Engineer: How does a nanobody grip a surface that mixes greasy side chains with charged groups and exposed backbone? The target is a VapC toxin family PIN domain ribonuclease.

Target sequence: MRLFIDTTAFVALEDEDDKEHKAALDYREKIRQGKTPFRALYTSNYILDEVFTLLRLKLSHRATLAFEENIKRSKILRILRVTPEIENVAWNIFKKYSDKDFSFTDCTSFALMEQEAISTAFTFDKHFQQYGFQTVP

Starting nanobody: QVQLVESGGGLVQPGGSLRLSCVDSRSIASVLVMNWYRQAPGKERELVAALDPDGEANYADSVKGRFTISRDNAKNTVYLQMRDLKPEDTAVYYCNLWRGKGPGNDPWGQGTQVTVSS

In silico complex, binder last:
Amino acid sequence: MRLFIDTTAFVALEDEDDKEHKAALDYREKIRQGKTPFRALYTSNYILDEVFTLLRLKLSHRATLAFEENIKRSKILRILRVTPEIENVAWNIFKKYSDKDFSFTDCTSFALMEQEAISTAFTFDKHFQQYGFQTVP
Amino acid sequence: QVQLVESGGGLVQPGGSLRLSCVDSRSIASVLVMNWYRQAPGKERELVAALDPDGEANYADSVKGRFTISRDNAKNTVYLQMRDLKPEDTAVYYCNLWRGKGPGNDPWGQGTQVTVSS
């Protein structure tokens, strides 16, 4: 089963002071131990841009470089590219749901997940469930 | 209004078999991802089996080789075939069907109870 990893999950994993840190670590461990059917992990270049920016701001330059090195070494995480076609789809989502607090990055994630038939996100952001995805932990 | 119904649970001895059914009044031909969850008393709901649109099935290791997820579009039914049942498989089982369409989640059904007891 496919799992999309959102900004809030990455930040929770990397920041020991994040209130979701323990929950994020525990769920990552469940995936590693095969306690879930998740076998393919996905994120996007837009998510990674957000994560790099937040880690640089909240933690340090060194912590951001260490995170990038871990992402680069991962053999099970695939980075989806937000193409012009995906940006157009995301923009249509963004315009359509004026009553929701979706960021444009959220909308690119929604577009990618729909295209790749990814029904579940590793996230602490309520927007994924609001859009119609399952969320973990 | 609930449009999704799980059935086929019951009481079985260890080593027994059950086939769970998930029936939807809507066509399941448009469903992209099909899931079975279970929830034991006092525990969180856990995802145990999934079927993606390419027909690839994935399982939690605790049920792999014993459980089989499948679909029958003509009957609008998703199945979970459970073999070699163990006491730790005791839970309420829930089906979830994802169609890849905009805001809103399909409501959970009532589930079907599976009890494995010697």

Analyst: It must cover the greasy parts without stranding polar groups. All structures and binding effects here come from prediction, not laboratory measurement. Numbering is sequential along each chain, rather than by an antibody scheme.

Engineer: The first candidate has V33G in CDR1 and K101L in CDR3. Val33 rests on target Ser119; Lys101 grazes target Glu114 and Tyr131.

Analyst: It is predicted to bind far worse, with no reliable pose. Lost packing or lost charge could be responsible.

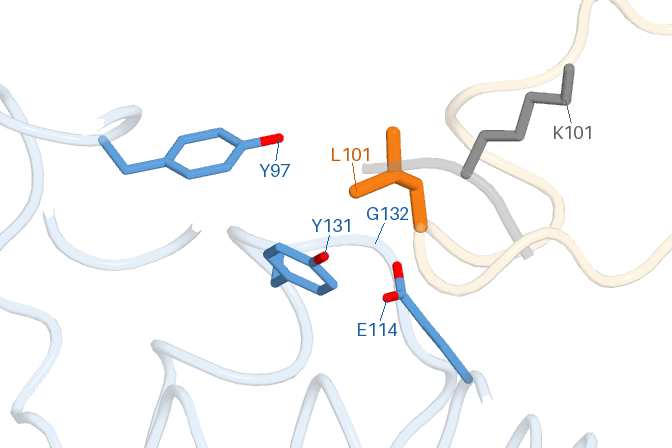
K101L near target Tyr97, Glu114, Tyr131 and Gly132, with the old side chain gray, the new orange and target residues blue. Throughout, dashed lines are the polar contacts of just the one model drawn; a bond that most other predictions lack is treated as absent in the text.

Engineer: What about S30D and N105L? Ser30 has no stable contact, and Asn105 in CDR3 brushes target Gly132.

Analyst: The pair is expected to help and becomes the working design. Leu105 packs against target Gln129, Gly132, Phe133 and Gln134, while Asp30 stays free. Added nonpolar packing is the likely reason, though neither mutation is isolated.

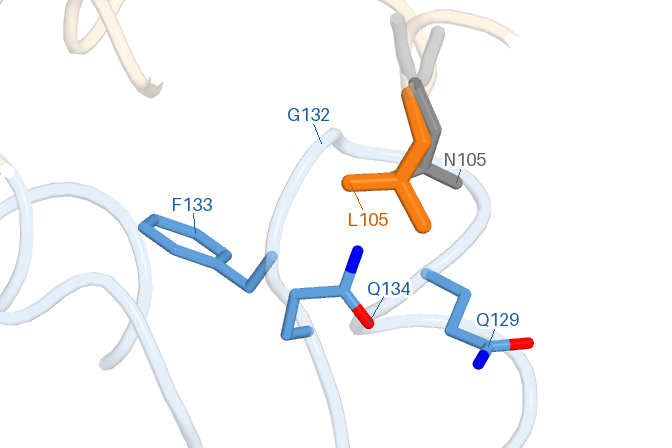
N105L beside target Gln129, Gly132, Phe133 and Gln134.

Engineer: Y59K, P103G and G104L? Tyr59's backbone hydrogen-bonds to target Arg39, Pro103 lies on target Tyr97, and Gly104 makes backbone bonds with target Gln130 and Tyr131.

Analyst: These are expected to hurt badly, and no convincing pose emerges. Replacing rigid proline and flexible glycine may reshape CDR3, but Lys59 could also matter.

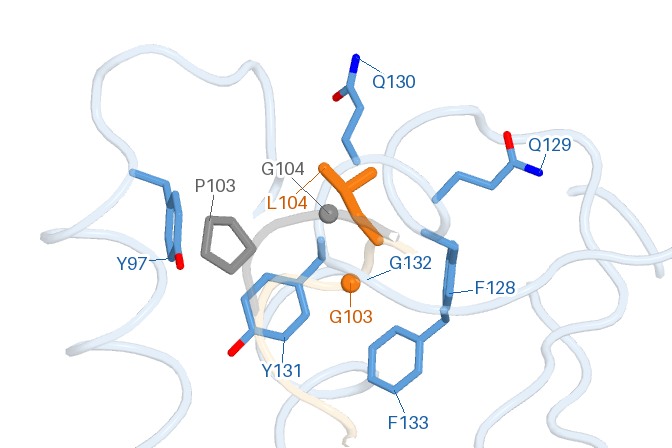
G104L and P103G laid onto the earlier pose, near target Tyr97, Gln130 and Tyr131.

Engineer: A29D and N58G? Ala29 has no steady partner. Asn58 in CDR2 bonds to target Met1's backbone and packs against Met1 and Pro37.

Analyst: Predicted binding is worse. Asp29 finds no partner, and Gly58 only skims those two residues. Binder Leu47, Gly104 and Leu105 each lose a contact too, suggesting a wider shift.

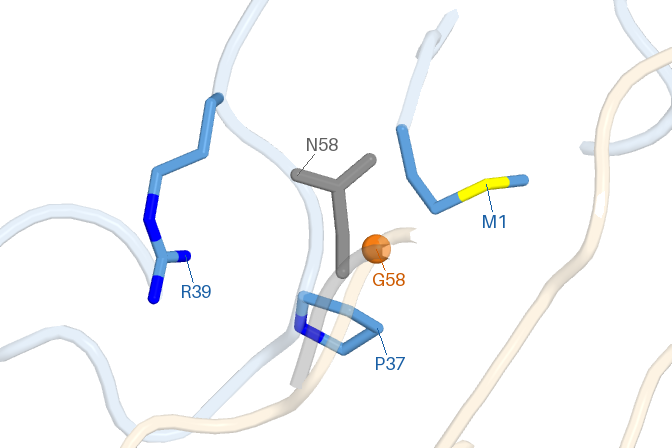
N58G near target Met1, Pro37 and Arg39.

Engineer: D54P, Y59N and L105Y? Asp54 now grazes target Arg2, Tyr59 bonds to target Arg39, and Leu105 covers the target's Gln129 patch.

Analyst: This candidate is predicted to bind much worse. Pro54 and Asn59 keep the old contacts, but Tyr105 disengages and binder Gly104 loses its bond to target Gln130. CDR3 seems to loosen.

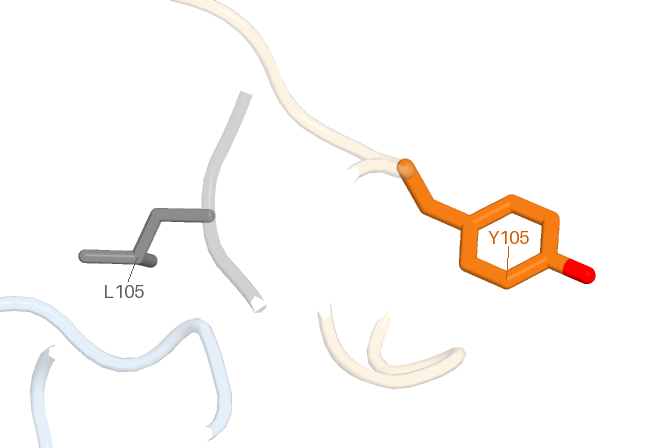
L105Y with the old binder laid onto the new pose and no target residue close enough to draw.

Engineer: D30S, V33I and L105P? Asp30 is free, Val33 meets target Ser119, and Leu105 sits on its patch.

Analyst: They are expected to hurt severely, leaving no dependable pose. Proline may distort CDR3, or isoleucine may crowd the interface.

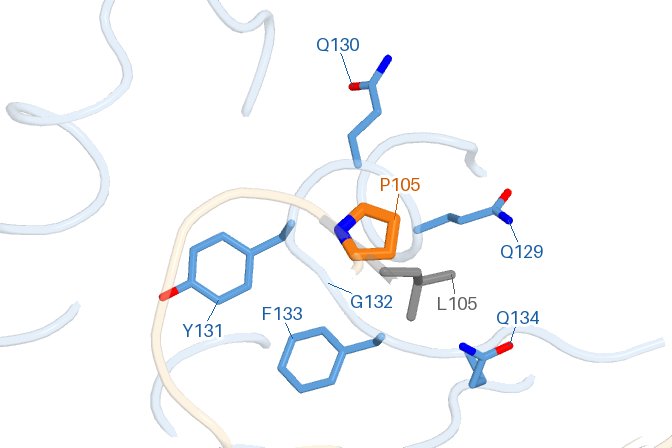
L105P beside the target stretch from Gln129 to Gln134.

Engineer: V33P, A50V and L105I? Val33 and Leu105 sit as before, and Ala50 in CDR2 touches target Met1.

Analyst: Binding is predicted to be far worse, again without a trustworthy pose. All three stay nonpolar, so shape may be the problem.

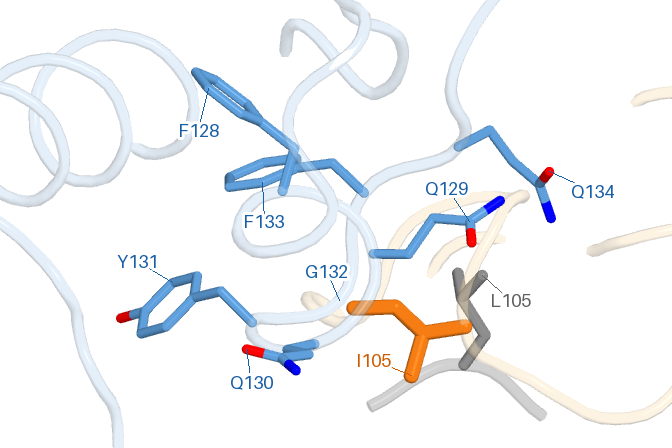
L105I laid onto the earlier pose, beside target Phe128 through Gln134.

Engineer: Y59R alone, where the backbone bonds to target Arg39?

Analyst: That is expected to hurt greatly. The bond survives, but binder Asn58 leaves target Pro37. A positive charge near Arg39 may be unwelcome, or the aromatic ring may support the local fold.

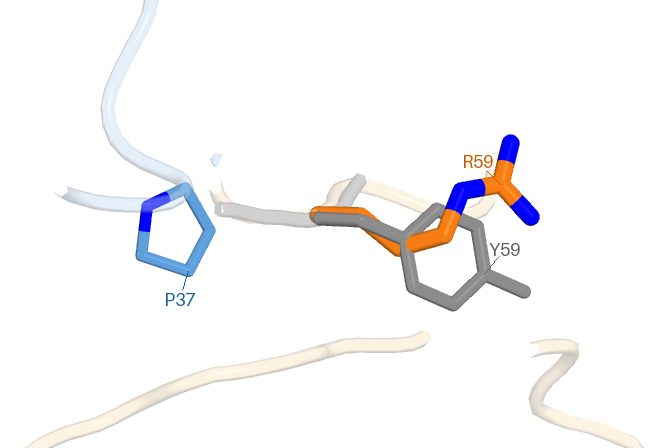
Y59R near target Pro37.

Engineer: P53Q? This CDR2 proline rests against target Ala117.

Analyst: The candidate is predicted to bind far worse. Gln53 makes no lasting contact, perhaps because a polar amide suits alanine's methyl group poorly.

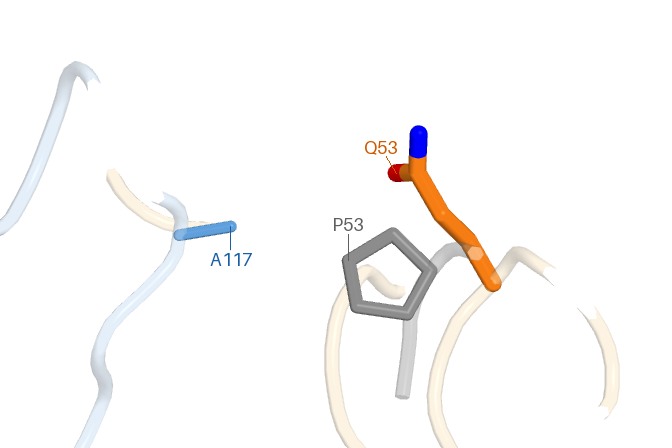
P53Q near target Ala117.

Engineer: L105Y by itself? Leucine covers target Gln129, Gly132, Phe133 and Gln134.

Analyst: It is expected to hurt. Tyr105 leaves the patch, and although binder Val33 gains target Met1, binder Asn58 and Gly104 lose contacts. The ring is probably too bulky.

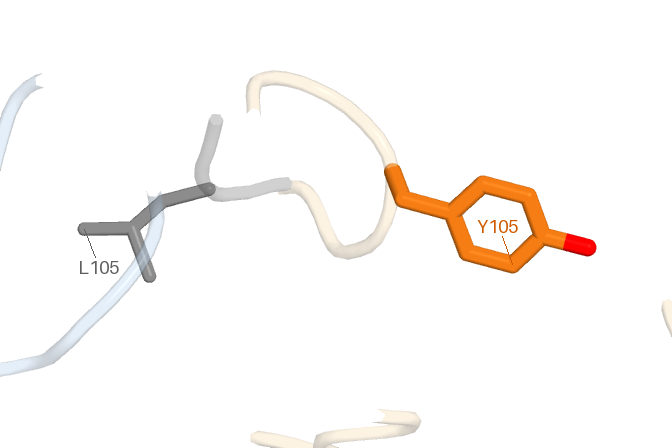
L105Y with the old binder overlaid on the new pose and no target residue near enough to show.

Engineer: W98A with L105F, on that same patch? Trp98 in CDR3 spans target Ala117, Ile118, Ser119 and Phe133 and bonds to Gly132's backbone.

Analyst: Predicted binding is much worse, with no credible pose. Alanine can replace neither the indole's broad surface nor its hydrogen bond, though another ring at 105 may share the blame.

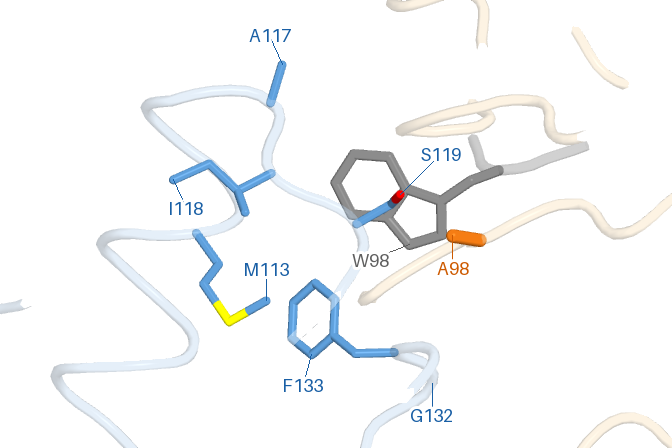
W98A among target Ala117, Ile118, Ser119, Gly132 and Phe133.

Engineer: L32K, M34V and Y59F? Leu32 and Met34 in CDR1 have no regular contacts; Tyr59 bonds to target Arg39.

Analyst: This trio is predicted to bind better and joins the working design. Lys32 just reaches target Glu114, Val34 stays out of contact, and Phe59 keeps the backbone bond. Charge attraction may contribute, but no mutation earns sole credit.

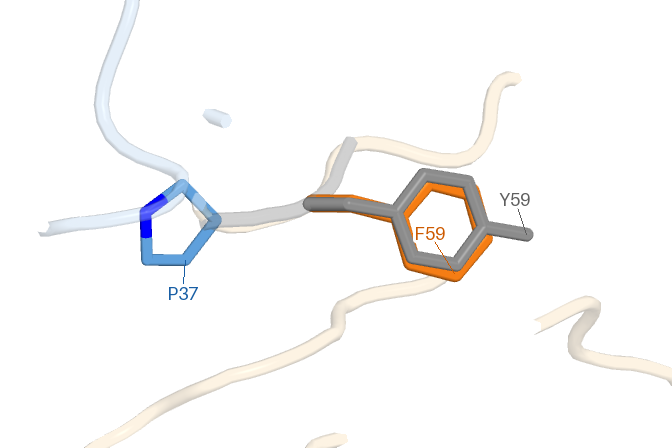
Y59F near target Pro37.

Engineer: P53M and L105Q? Pro53 touches target Ala117, and Leu105 lies on its usual patch.

Analyst: Predicted binding is about the same, so the working design stands. Met53 keeps Ala117. Gln105 packs on target Gln129 and Gly132, bonding to Gln134 and the backbones of Gln129 and Phe133. Hydrogen bonds may substitute for greasy packing here.

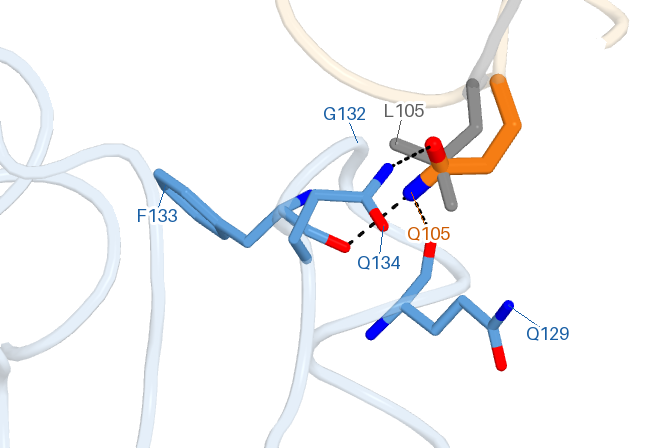
L105Q beside target Gln129, Gly132, Phe133 and Gln134.

Engineer: N58D and G104R? Asn58 packs on target Met1 and bonds to its backbone; Gly104 pairs with target Gln130's backbone.

Analyst: Together they are expected to hurt heavily. Asp58 keeps its contacts and adds target Pro37, while Arg104 loses the bond and merely brushes target Tyr131 and Gly132. That suggests the turn needs glycine.

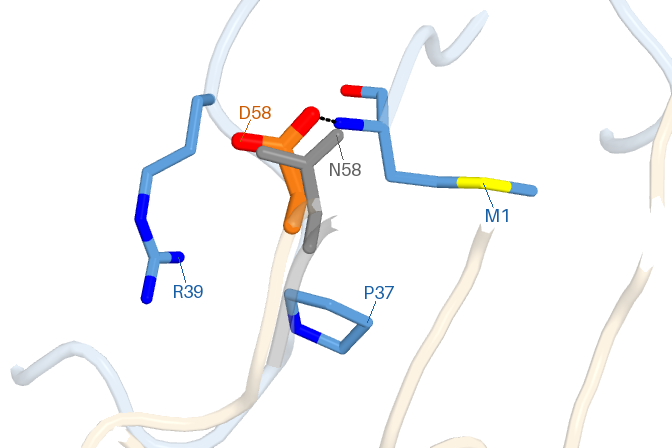
N58D near target Met1, Pro37 and Arg39.

Engineer: N35R and G102S? Asn35 lightly touches target Met1 and Ser119; Gly102 skims target Glu114, Tyr131 and Gly132.

Analyst: This candidate is predicted to bind far worse and has no reliable pose. Arginine may not fit, or serine may strain CDR3.

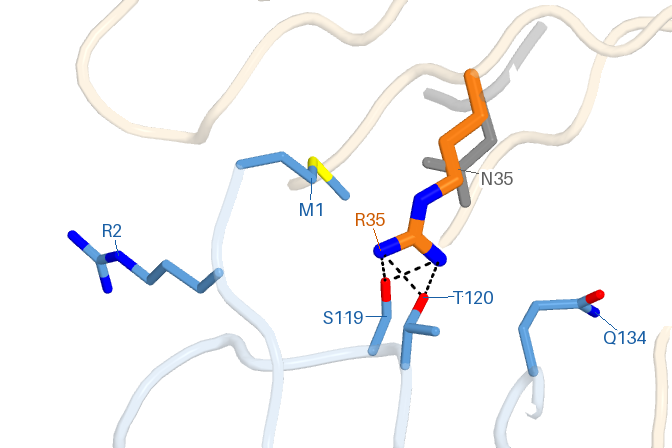
N35R near target Met1, Arg2, Ser119, Thr120 and Gln134.

Engineer: N58G alone, replacing the asparagine on target Met1?

Analyst: It is expected to help and is carried forward. Gly58 only grazes target Met1 and Pro37. Binder Leu47 loses Met1 and Leu105 loses target Gln134, but binder Asn35 gains a hydrogen bond to target Ser119, perhaps through reseating. The earlier setback may reflect A29D or the different background.

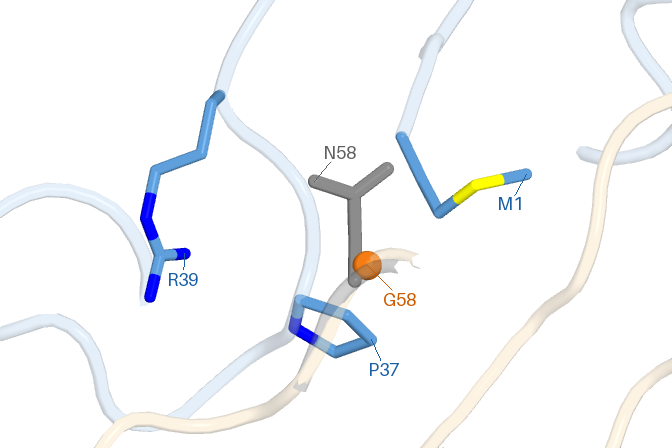
N58G beside target Met1, Pro37 and Arg39.

Engineer: V33N and P53L? Val33 meets target Ser119, and Pro53 meets target Ala117.

Analyst: Binding is predicted to be much worse. Asn33 bonds to Ser119 while binder Asn35 loses that bond, and Leu53 leaves Ala117. Gains by binder Gly104 and Leu105 apparently fail to compensate. Since methionine keeps Ala117, greasiness alone seems insufficient at 53.

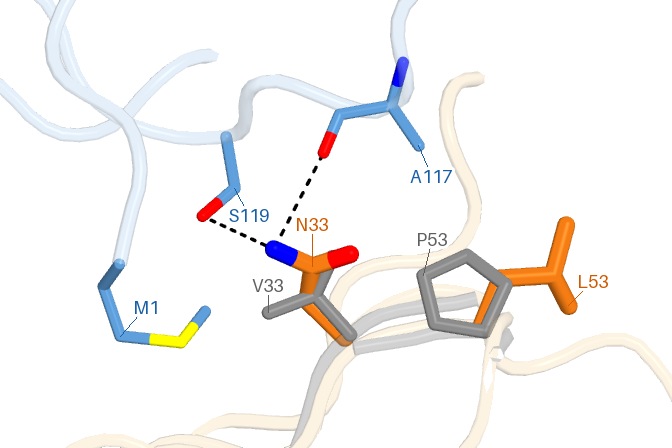
V33N and P53L near target Met1, Ala117 and Ser119.

Engineer: Which design is best overall, and what does this target want?

Analyst: The one carrying S30D, L32K, M34V, N58G, Y59F and N105L, predicted to bind far better than the start, with a confidently modelled interface.

Final nanobody: QVQLVESGGGLVQPGGSLRLSCVDSRSIADVKVVNWYRQAPGKERELVAALDPDGEAGFADSVKGRFTISRDNAKNTVYLQMRDLKPEDTAVYYCNLWRGKGPGLDPWGQGTQVTVSS

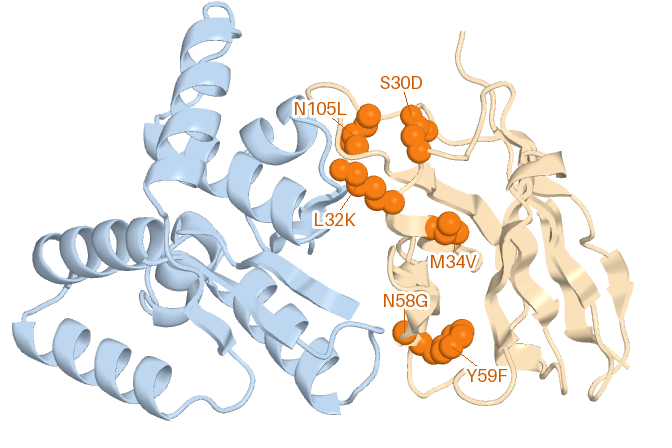
The final complex, with the target pale blue, the binder pale orange and side chains differing from the start as orange spheres.

Analyst: The predictions favor a broad aromatic, Trp98, over target Ala117 to Ser119 and Phe133, with compact Val33 and Pro53 alongside and Asn35 bonding to target Ser119. In CDR3 they favor Pro103 against target Tyr97 and Tyr131, Gly104 for backbone pairing, and a medium side chain at 105, leucine or possibly glutamine.

On the other flank, binder Ala50 and Asp52 meet target Met1, Leu47 covers target Pro37 and Phe38, and Asp61 forms a salt bridge with target Arg39. Glycine at 58 and an aromatic at 59 suit this setting. The predictions argue against arginine at 59, glutamine at 53 and tyrosine at 105 and, less certainly because those mutations come in groups, against replacing Val33, Trp98 or the CDR3 glycines at 102 and 104.